# Nanobody variants against an FeS cluster biogenesis domain-containing protein

The target was an FeS cluster biogenesis domain-containing protein from Bacilli.

Target sequence: MVLKITAAAQEKIQKQMTTDQALLLDLNDGVGPFSKVGFCSLDTDFRLLIVPNDADLKSYTETFDSEMGPIHYKAYTADYFDGHEVLDLDEKRQVLTLVNNSGVVDNRVPIIVFDHEKITE

Starting nanobody, numbered sequentially along the chain: QVQLVESGGGLVQPGGSLRLSCAASGFTSSTFRKARMGWFRQAPGQGLEAVAAILGIAGPAYYADSVKGRFTISRDNSKNTLYLQMNSLRAEDTAVYYCAARPIGGGSSFGNAYYWGQGTLVTVSS

Structure prediction before any mutation:
Amino acid sequence: MVLKITAAAQEKIQKQMTTDQALLLDLNDGVGPFSKVGFCSLDTDFRLLIVPNDADLKSYTETFDSEMGPIHYKAYTADYFDGHEVLDLDEKRQVLTLVNNSGVVDNRVPIIVFDHEKITE
Amino acid sequence: QVQLVESGGGLVQPGGSLRLSCAASGFTSSTFRKARMGWFRQAPGQGLEAVAAILGIAGPAYYADSVKGRFTISRDNSKNTLYLQMNSLRAEDTAVYYCAARPIGGGSSFGNAYYWGQGTLVTVSS
Repeated sequence: MVLKITAAAQEKIQKQMTTDQALLLDLNDGVGPFSKVGFCSLDTDFRLLIVPNDADLKSYTETFDSEMGPIHYKAYTADYFDGHEVLDLDEKRQVLTLVNNSGVVDNRVPIIVFDHEKITE
Repeated sequence: QVQLVESGGGLVQPGGSLRLSCAASGFTSSTFRKARMGWFRQAPGQGLEAVAAILGIAGPAYYADSVKGRFTISRDNSKNTLYLQMNSLRAEDTAVYYCAARPIGGGSSFGNAYYWGQGTLVTVSS
């Protein structure tokens, strides 16, 4: 599958990257080492994760092709996609949005950076 | 228009069991199974508390610490219905219970806002 990432969205993501890192499009549903179940996560659906390039991506077995290289995702979350996904920047709110041909998939996709300390939890 | 209607509330003795249902309309079957859904409760004079939630198609359910091991959330996608099985009920479980849903992967008309039912009263008392 292809994920289009607009130039504005690419710039926003790149500002939070430091070295060679992997990018994940994650549904915050408690599956996988970067997704957790908690009261605060009830308001967050999709997230763009920036993780160390040597992290165990266990549950994130699939990839989009994108302008920023592979974007990893959990296979079953493809049920939320139509194959025409665009990751864009809402300029007013300064937050990423995920859209496709059916409309808005998620109007608020936060960027979350994990380091090696956060992953061990 | 998404509508959620709770049922199954009532009076029950401590230690008893009760099963709440939430019938959803305005979802397709495919949209319903993708939605984040949950139960919230409000006791008299208290704030709203999240009780249990199904976070998407897969994954573990969320439970508040106060109900873990006693309450079980589930849904039947063929009936567009969410359930809360409440066992070993205590007086402090007395509250109005609300069903809530937030579609994920739905069309633009759903967004990220929760839809709420009107509530069903559960009273646990001798």

All structures and binding outcomes were predicted by computation, and none was measured experimentally.

## 1. G107W

The CDR3 mutation G107W left predicted binding about the same, and the starting design was kept. Glycine had only grazed target V104, whereas tryptophan formed a hydrogen bond to target N107. That bond came from the binder backbone, so the large indole ring appeared to add little of its own.

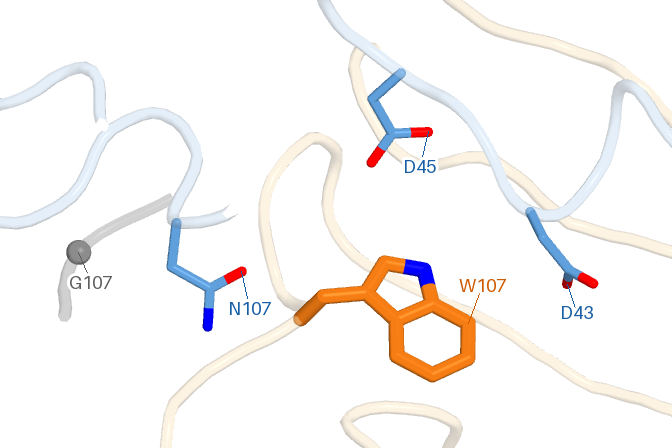
G107W is shown near target D43, D45 and N107, with the earlier binder superimposed on the new pose (old residue gray, new side chain orange, target residues blue). These views use one predicted model apiece and draw its polar contacts as dashes; a bond that most other predictions lack is treated as absent in the text.

## 2. I57W

I57W, in CDR2, was disfavored by the calculation and was not retained. Isoleucine had rested against D79 and Y80 in a helical part of the target. Tryptophan may have been too bulky for this spot, but the variant could not be placed reliably on the target, so the structural cause remained uncertain.

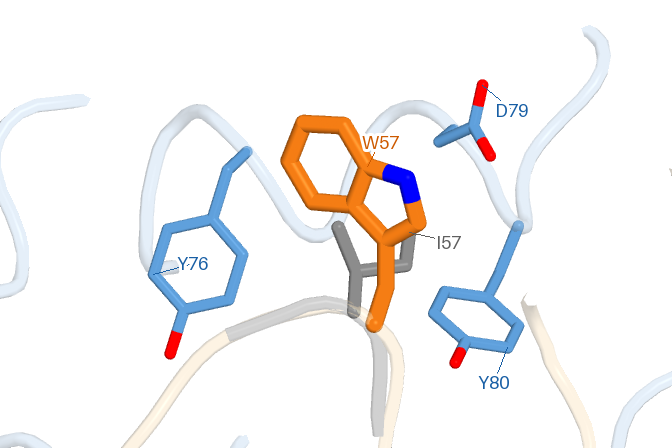
I57W is shown with target Y76, D79 and Y80.

## 3. P60T

The CDR2 variant P60T was a better predicted binder and became the best design so far. Proline had lain against target G30 and V37. Threonine instead contacted target D29 and hydrogen-bonded to its backbone, while binder R102 gained a bond to the backbone of target D43. Unlike proline, threonine can donate hydrogen bonds, which probably suited the accessible backbone of this target loop.

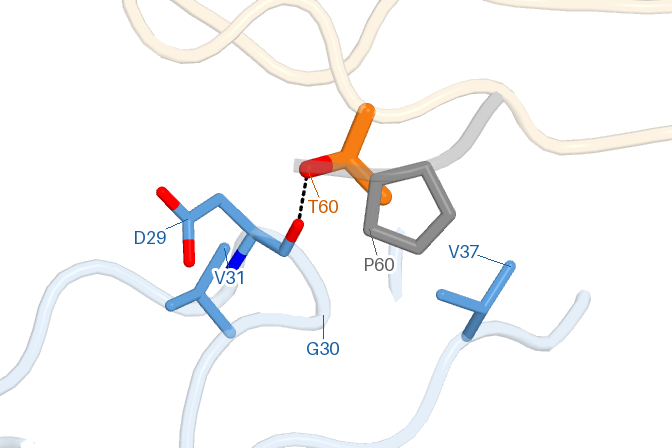
P60T is shown with target D29, G30, V31 and V37.

## 4. K34V

The calculation strongly disfavored K34V in CDR1, and lysine was kept. K34 had lain along target D79 and Y80, hydrogen-bonding to the backbone of the first and, through its own backbone, to the second. A short, branched valine would be unlikely to reproduce that reach, although this remained an inference because the variant yielded no dependable model of the complex.

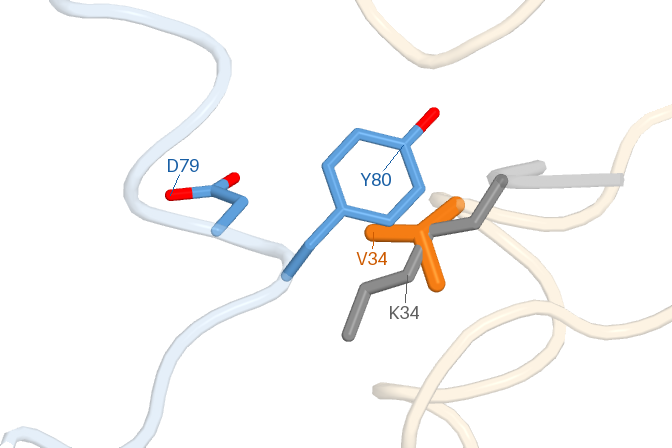
K34V is shown with target D79 and Y80.

## 5. R36K

R36K, in CDR1, was favored by the calculation and joined P60T in the best design so far. Lysine preserved arginine's salt bridge with target D45 and its hydrogen bonds to the backbones of target N28, S41 and T44, giving up only the contact with target L42. Its compact ammonium group may have fitted this cluster of oxygen atoms more comfortably than the broad guanidinium group, but the contacts alone did not explain the gain.

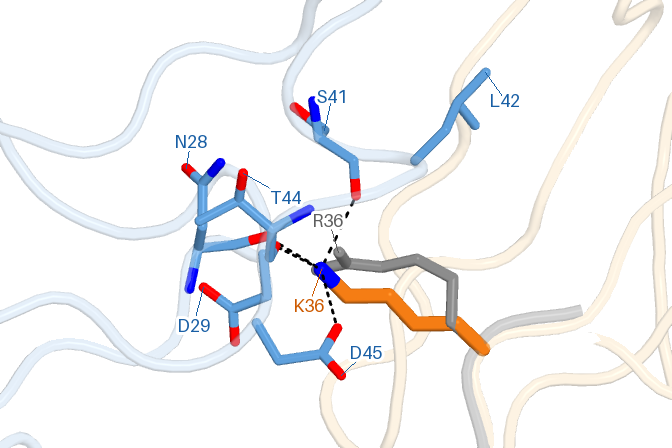
R36K is shown with target N28, D29, S41, L42, T44 and D45.

## 6. A53D

Introducing A53D into CDR2 produced a far poorer predicted binder, and the mutation was dropped. Alanine had made only marginal contact with target L42, whereas aspartate pressed against target F39 and L42. Binder Y114 gained contact with target L42, but binder Y62 lost it, and binder L55 lost target S41. Placing a carboxylate against two hydrophobic side chains probably stripped it of water without supplying a charged partner.

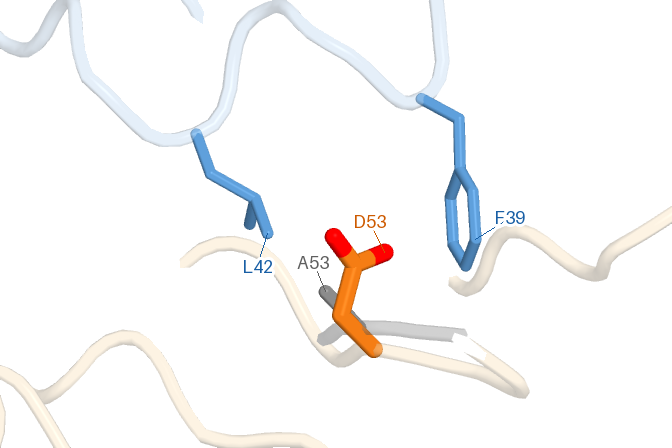
A53D is shown with target F39 and L42.

## 7. F110Y

The calculation was essentially indifferent to F110Y in CDR3, so phenylalanine stayed. F110 had only brushed target N107, and tyrosine made no persistent contact with the target. The added hydroxyl group apparently found no partner at this peripheral position.

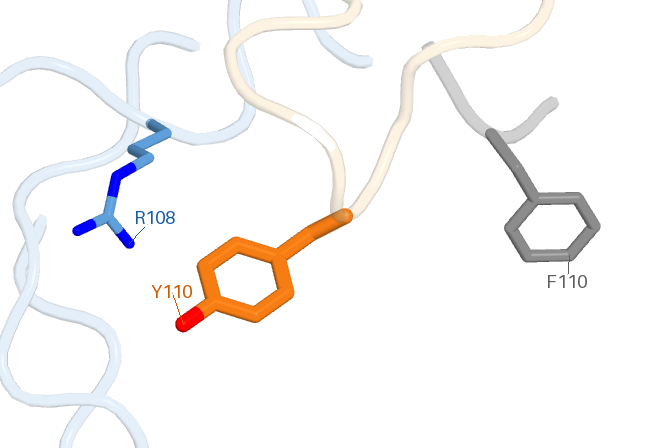
F110Y is shown near target R108, with the earlier binder superimposed on the new pose.

## 8. R102Y

The CDR3 variant R102Y was a poorer predicted binder and was set aside. Arginine had formed a salt bridge with target D45, contacted target D43 and hydrogen-bonded to the backbone of target L42. Tyrosine kept only a glancing contact with that leucine, and binder K36 and Y114 lost their bonds to the backbones of target N28 and L42, respectively. New contacts from binder F110 to target F39, L42 and D43 did not compensate, suggesting that this acidic patch called for a positive charge.

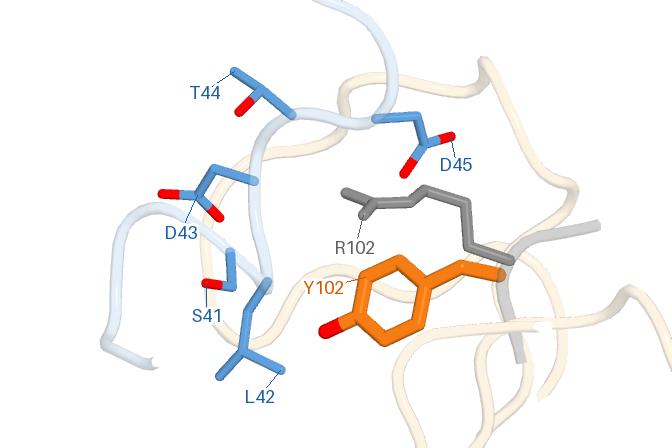
R102Y is shown with target S41, L42, D43, T44 and D45.

## 9. Y62E

Y62E, in CDR2, was disfavored relative to the best design so far. Tyrosine had covered target V37, G38, F39 and L42, of which glutamate reached only V37 and F39. Binder L55 and I104 also lost contact with target S41 and F46, respectively, although binder Y114 gained target L42. A broad aromatic ring probably matched this largely nonpolar surface better than a narrower, charged side chain.

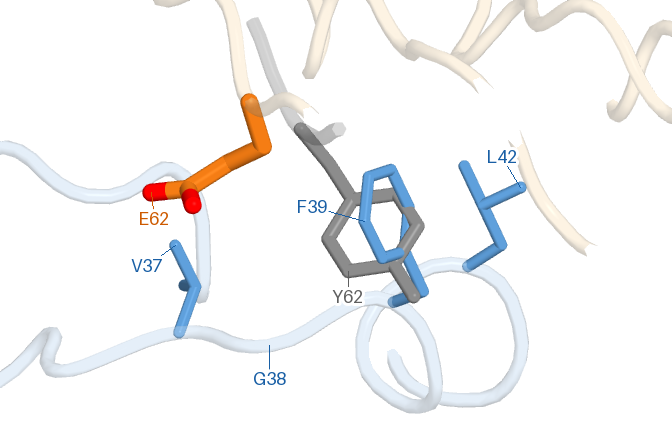
Y62E is shown with target V37, G38, F39 and L42.

## 10. L55Y

With L55Y in CDR2, the nanobody was a poorer predicted binder, and leucine was retained. Tyrosine kept the contacts with target D29 and V37, exchanged target S41 for L42 and added a hydrogen bond to the backbone of target G38. Meanwhile, binder K36 switched a hydrogen bond from the backbone of target N28 to that of L42, where binder Y114 lost its own bond. The larger ring may have disturbed the neighboring polar network enough to outweigh its new bond.

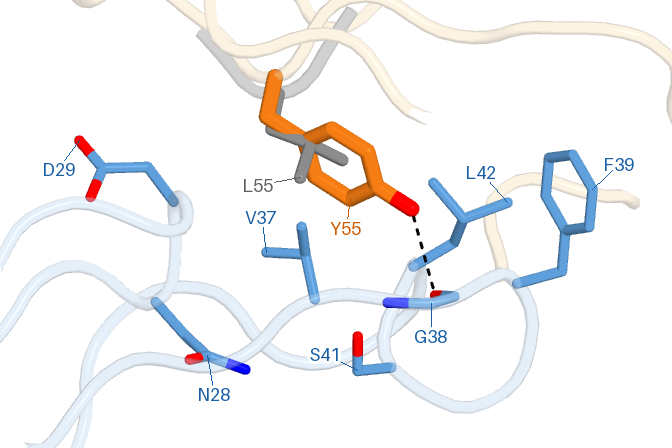
L55Y is shown with target N28, D29, V37, G38, F39, S41 and L42.

## 11. K34Y

The calculation disfavored the CDR1 mutation K34Y, which was not carried forward. Tyrosine still lay against target D79 and Y80, and its backbone still bonded to the latter. However, lysine's hydrogen bond to the backbone of target D79 disappeared, as did the contact between binder Y62 and target F39. Together with the larger penalty for valine, this suggested that position 34 benefited from both side-chain length and lysine's terminal donor group.

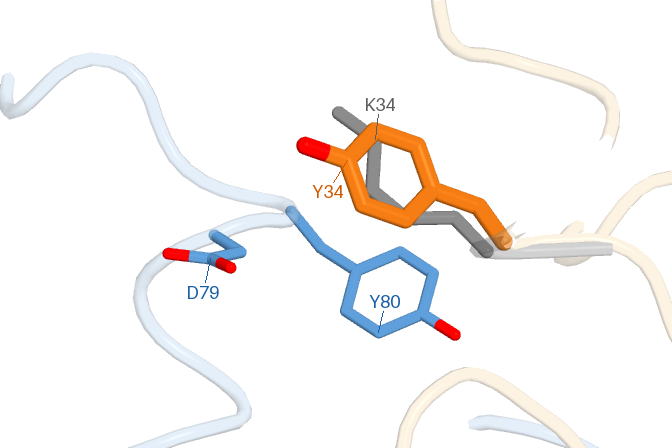
K34Y is shown with target D79 and Y80.

## 12. R33Y

R33Y, in CDR1, was neither favored nor disfavored, and arginine remained in place. Its salt bridge with target D79 gave way to a hydrogen bond from tyrosine to the same residue. A neutral polar partner therefore seemed to serve about as well as a charged one here.

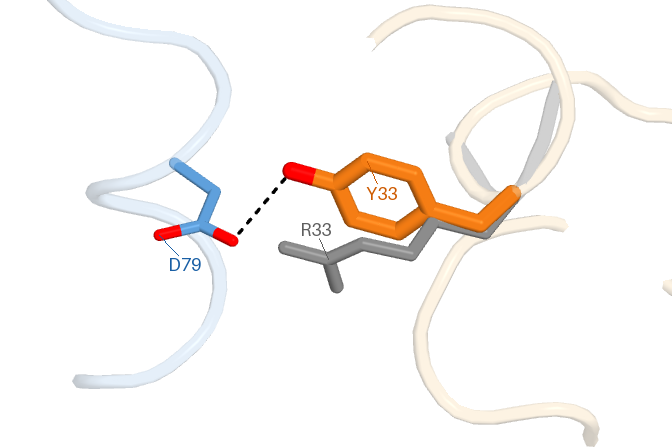
R33Y is shown with target D79.

## 13. Y114W

The CDR3 mutation Y114W gave a better predicted binder and was added to P60T and R36K in the best design so far. Tyrosine had hydrogen-bonded to the backbone of target L42, whereas tryptophan rested against that leucine and bonded to target D43. Binder N112 gained a bond to the backbone of target N107, and binder R102 lost its bond to that of target L42. The indole, with a wide nonpolar face and an NH donor, plausibly suited the adjacent hydrophobic and acidic residues.

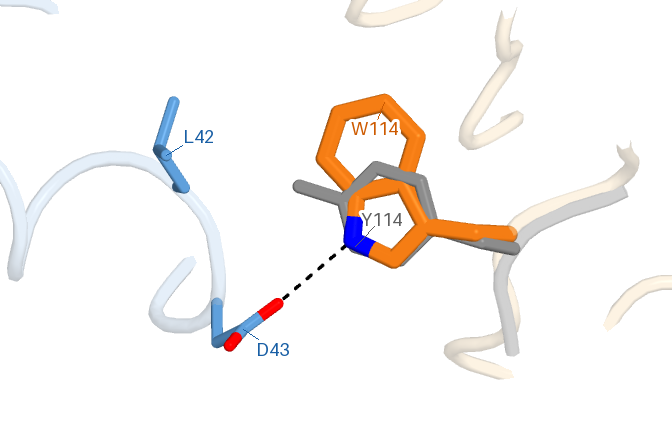
Y114W is shown with target L42 and D43.

## 14. W114D

W114D, at the same CDR3 position, was disfavored by the calculation, so tryptophan was kept. Aspartate lost the interactions with target L42 and D43 and formed no lasting replacement. Binder R102 let go of target D43 and binder A50 of target F39, although R102 regained its bond to the backbone of target L42 and binder I104 gained target L27. Aspartate was probably too short to cover the leucine, and its charge was a poor match for target D43.

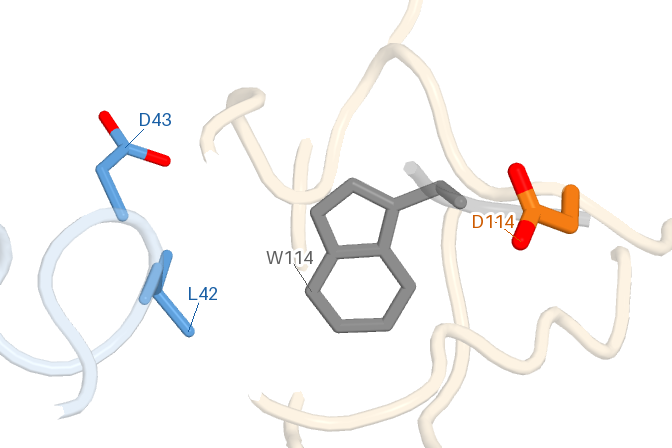
W114D is shown with target L42 and D43.

## 15. G105K

The CDR3 variant G105K was a much poorer predicted binder and was discarded. Glycine had formed a backbone-to-backbone hydrogen bond with target V105, whereas lysine bonded to the backbone of target V104 instead. Glycine permits close approach and conformations that are costly for other residues, and either property may have been needed for the original pairing.

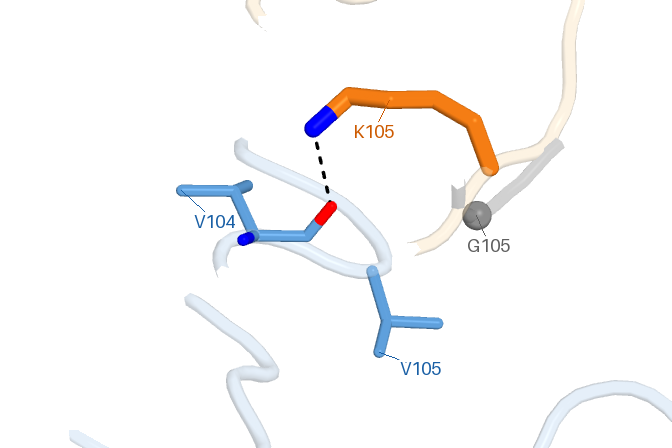
G105K is shown with target V104 and V105.

## 16. W114K

Compared with the best design so far, W114K in CDR3 was disfavored. Lysine made no stable target contact, forfeiting those with target L42 and D43. Binder R102 again lost target D43, and binder A50 lost target F39. New contacts from binder T60, I104 and G105 to target G30, L27 and D45, respectively, did not offset these losses. Since neither charge could replace tryptophan, its ring surface was probably what mattered.

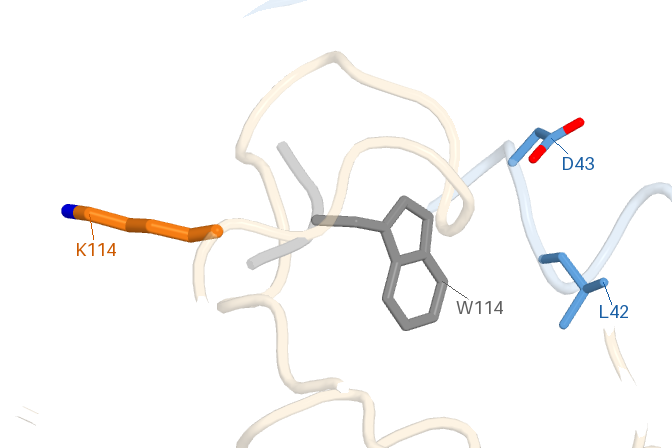
W114K is shown with target L42 and D43.

## 17. G107I

Predicted binding was largely unchanged by G107I in CDR3, and glycine was retained. In the best design so far, its backbone had hydrogen-bonded to that of target V104, whereas isoleucine had no consistent target contact. The backbone of binder F110 gained a bond to target N107, and binder A50 lost target F39. As with G107W, the loop seemed able to accommodate a large side chain without benefiting from it.

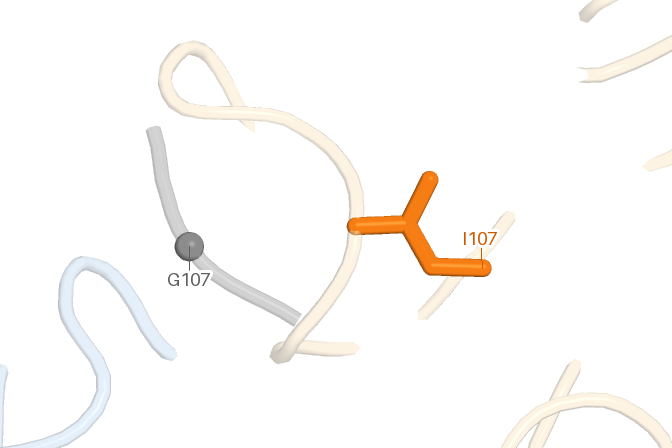
G107I is shown with the earlier binder superimposed on the new pose and no target residue near enough to draw.

## 18. G56R

G56R, in CDR2, yielded a poorer predicted binder and was not adopted. Glycine had scarcely contacted target Y80, while arginine reached target L27 and formed a salt bridge with target D45. However, the neighboring binder residue I57 lost its backbone hydrogen bond to target Y80. Because binder K36 and R102 already paired with target D45, a third positive charge may have added too little to pay for disturbing the loop.

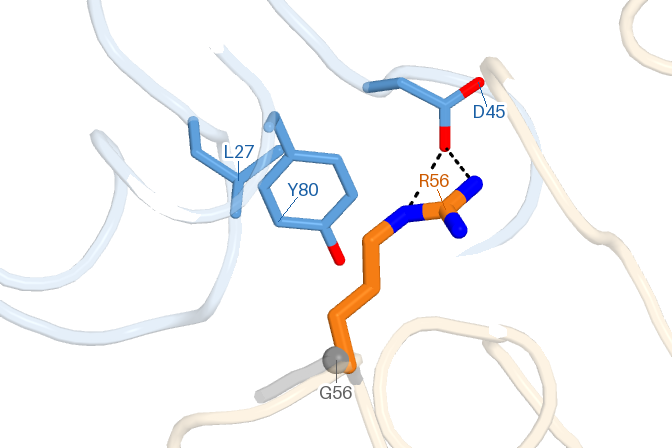
G56R is shown with target L27, D45 and Y80.

## Final design and target preferences

The best design overall carried R36K, P60T and Y114W. It was a far better predicted binder than the starting nanobody, and its interface was modelled with confidence.

Final sequence: QVQLVESGGGLVQPGGSLRLSCAASGFTSSTFRKAKMGWFRQAPGQGLEAVAAILGIAGTAYYADSVKGRFTISRDNSKNTLYLQMNSLRAEDTAVYYCAARPIGGGSSFGNAWYWGQGTLVTVSS

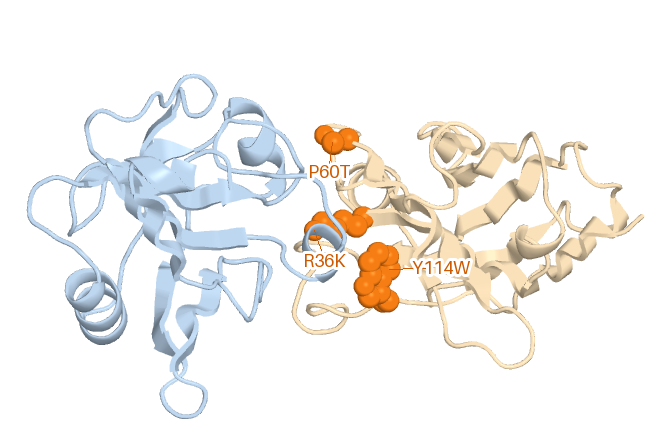
The final complex is shown with the target in pale blue, the binder in pale orange and the side chains introduced by R36K, P60T and Y114W as orange spheres.

At the acidic patch of target D43 and D45, the predictions favored positive side chains at binder positions 36 and 102, with lysine preferred to arginine at 36. Beside it, the nonpolar surface of target V37, F39 and L42 was best served by leucine at binder position 55, tyrosine at 62 and tryptophan at 114. A small hydrogen-bonding residue at binder position 60 suited the backbone of target D29. Around target D79 and Y80, the preferred binder residues were a long lysine at 34 and a moderately sized isoleucine at 57.

The predictions also favored keeping binder G56, and especially G105, which paired with the target backbone. Binder positions 33, 107 and 110 tolerated the substitutions tested. The changes to avoid were acidic residues facing the hydrophobic surface (53, 62 and 114), lysine in place of the ring at 114, added bulk at 55 to 57, and loss of the basic side chains at 34 and 102. An extra hydrogen bond or salt bridge did not ensure better predicted binding when neighboring contacts were lost with it.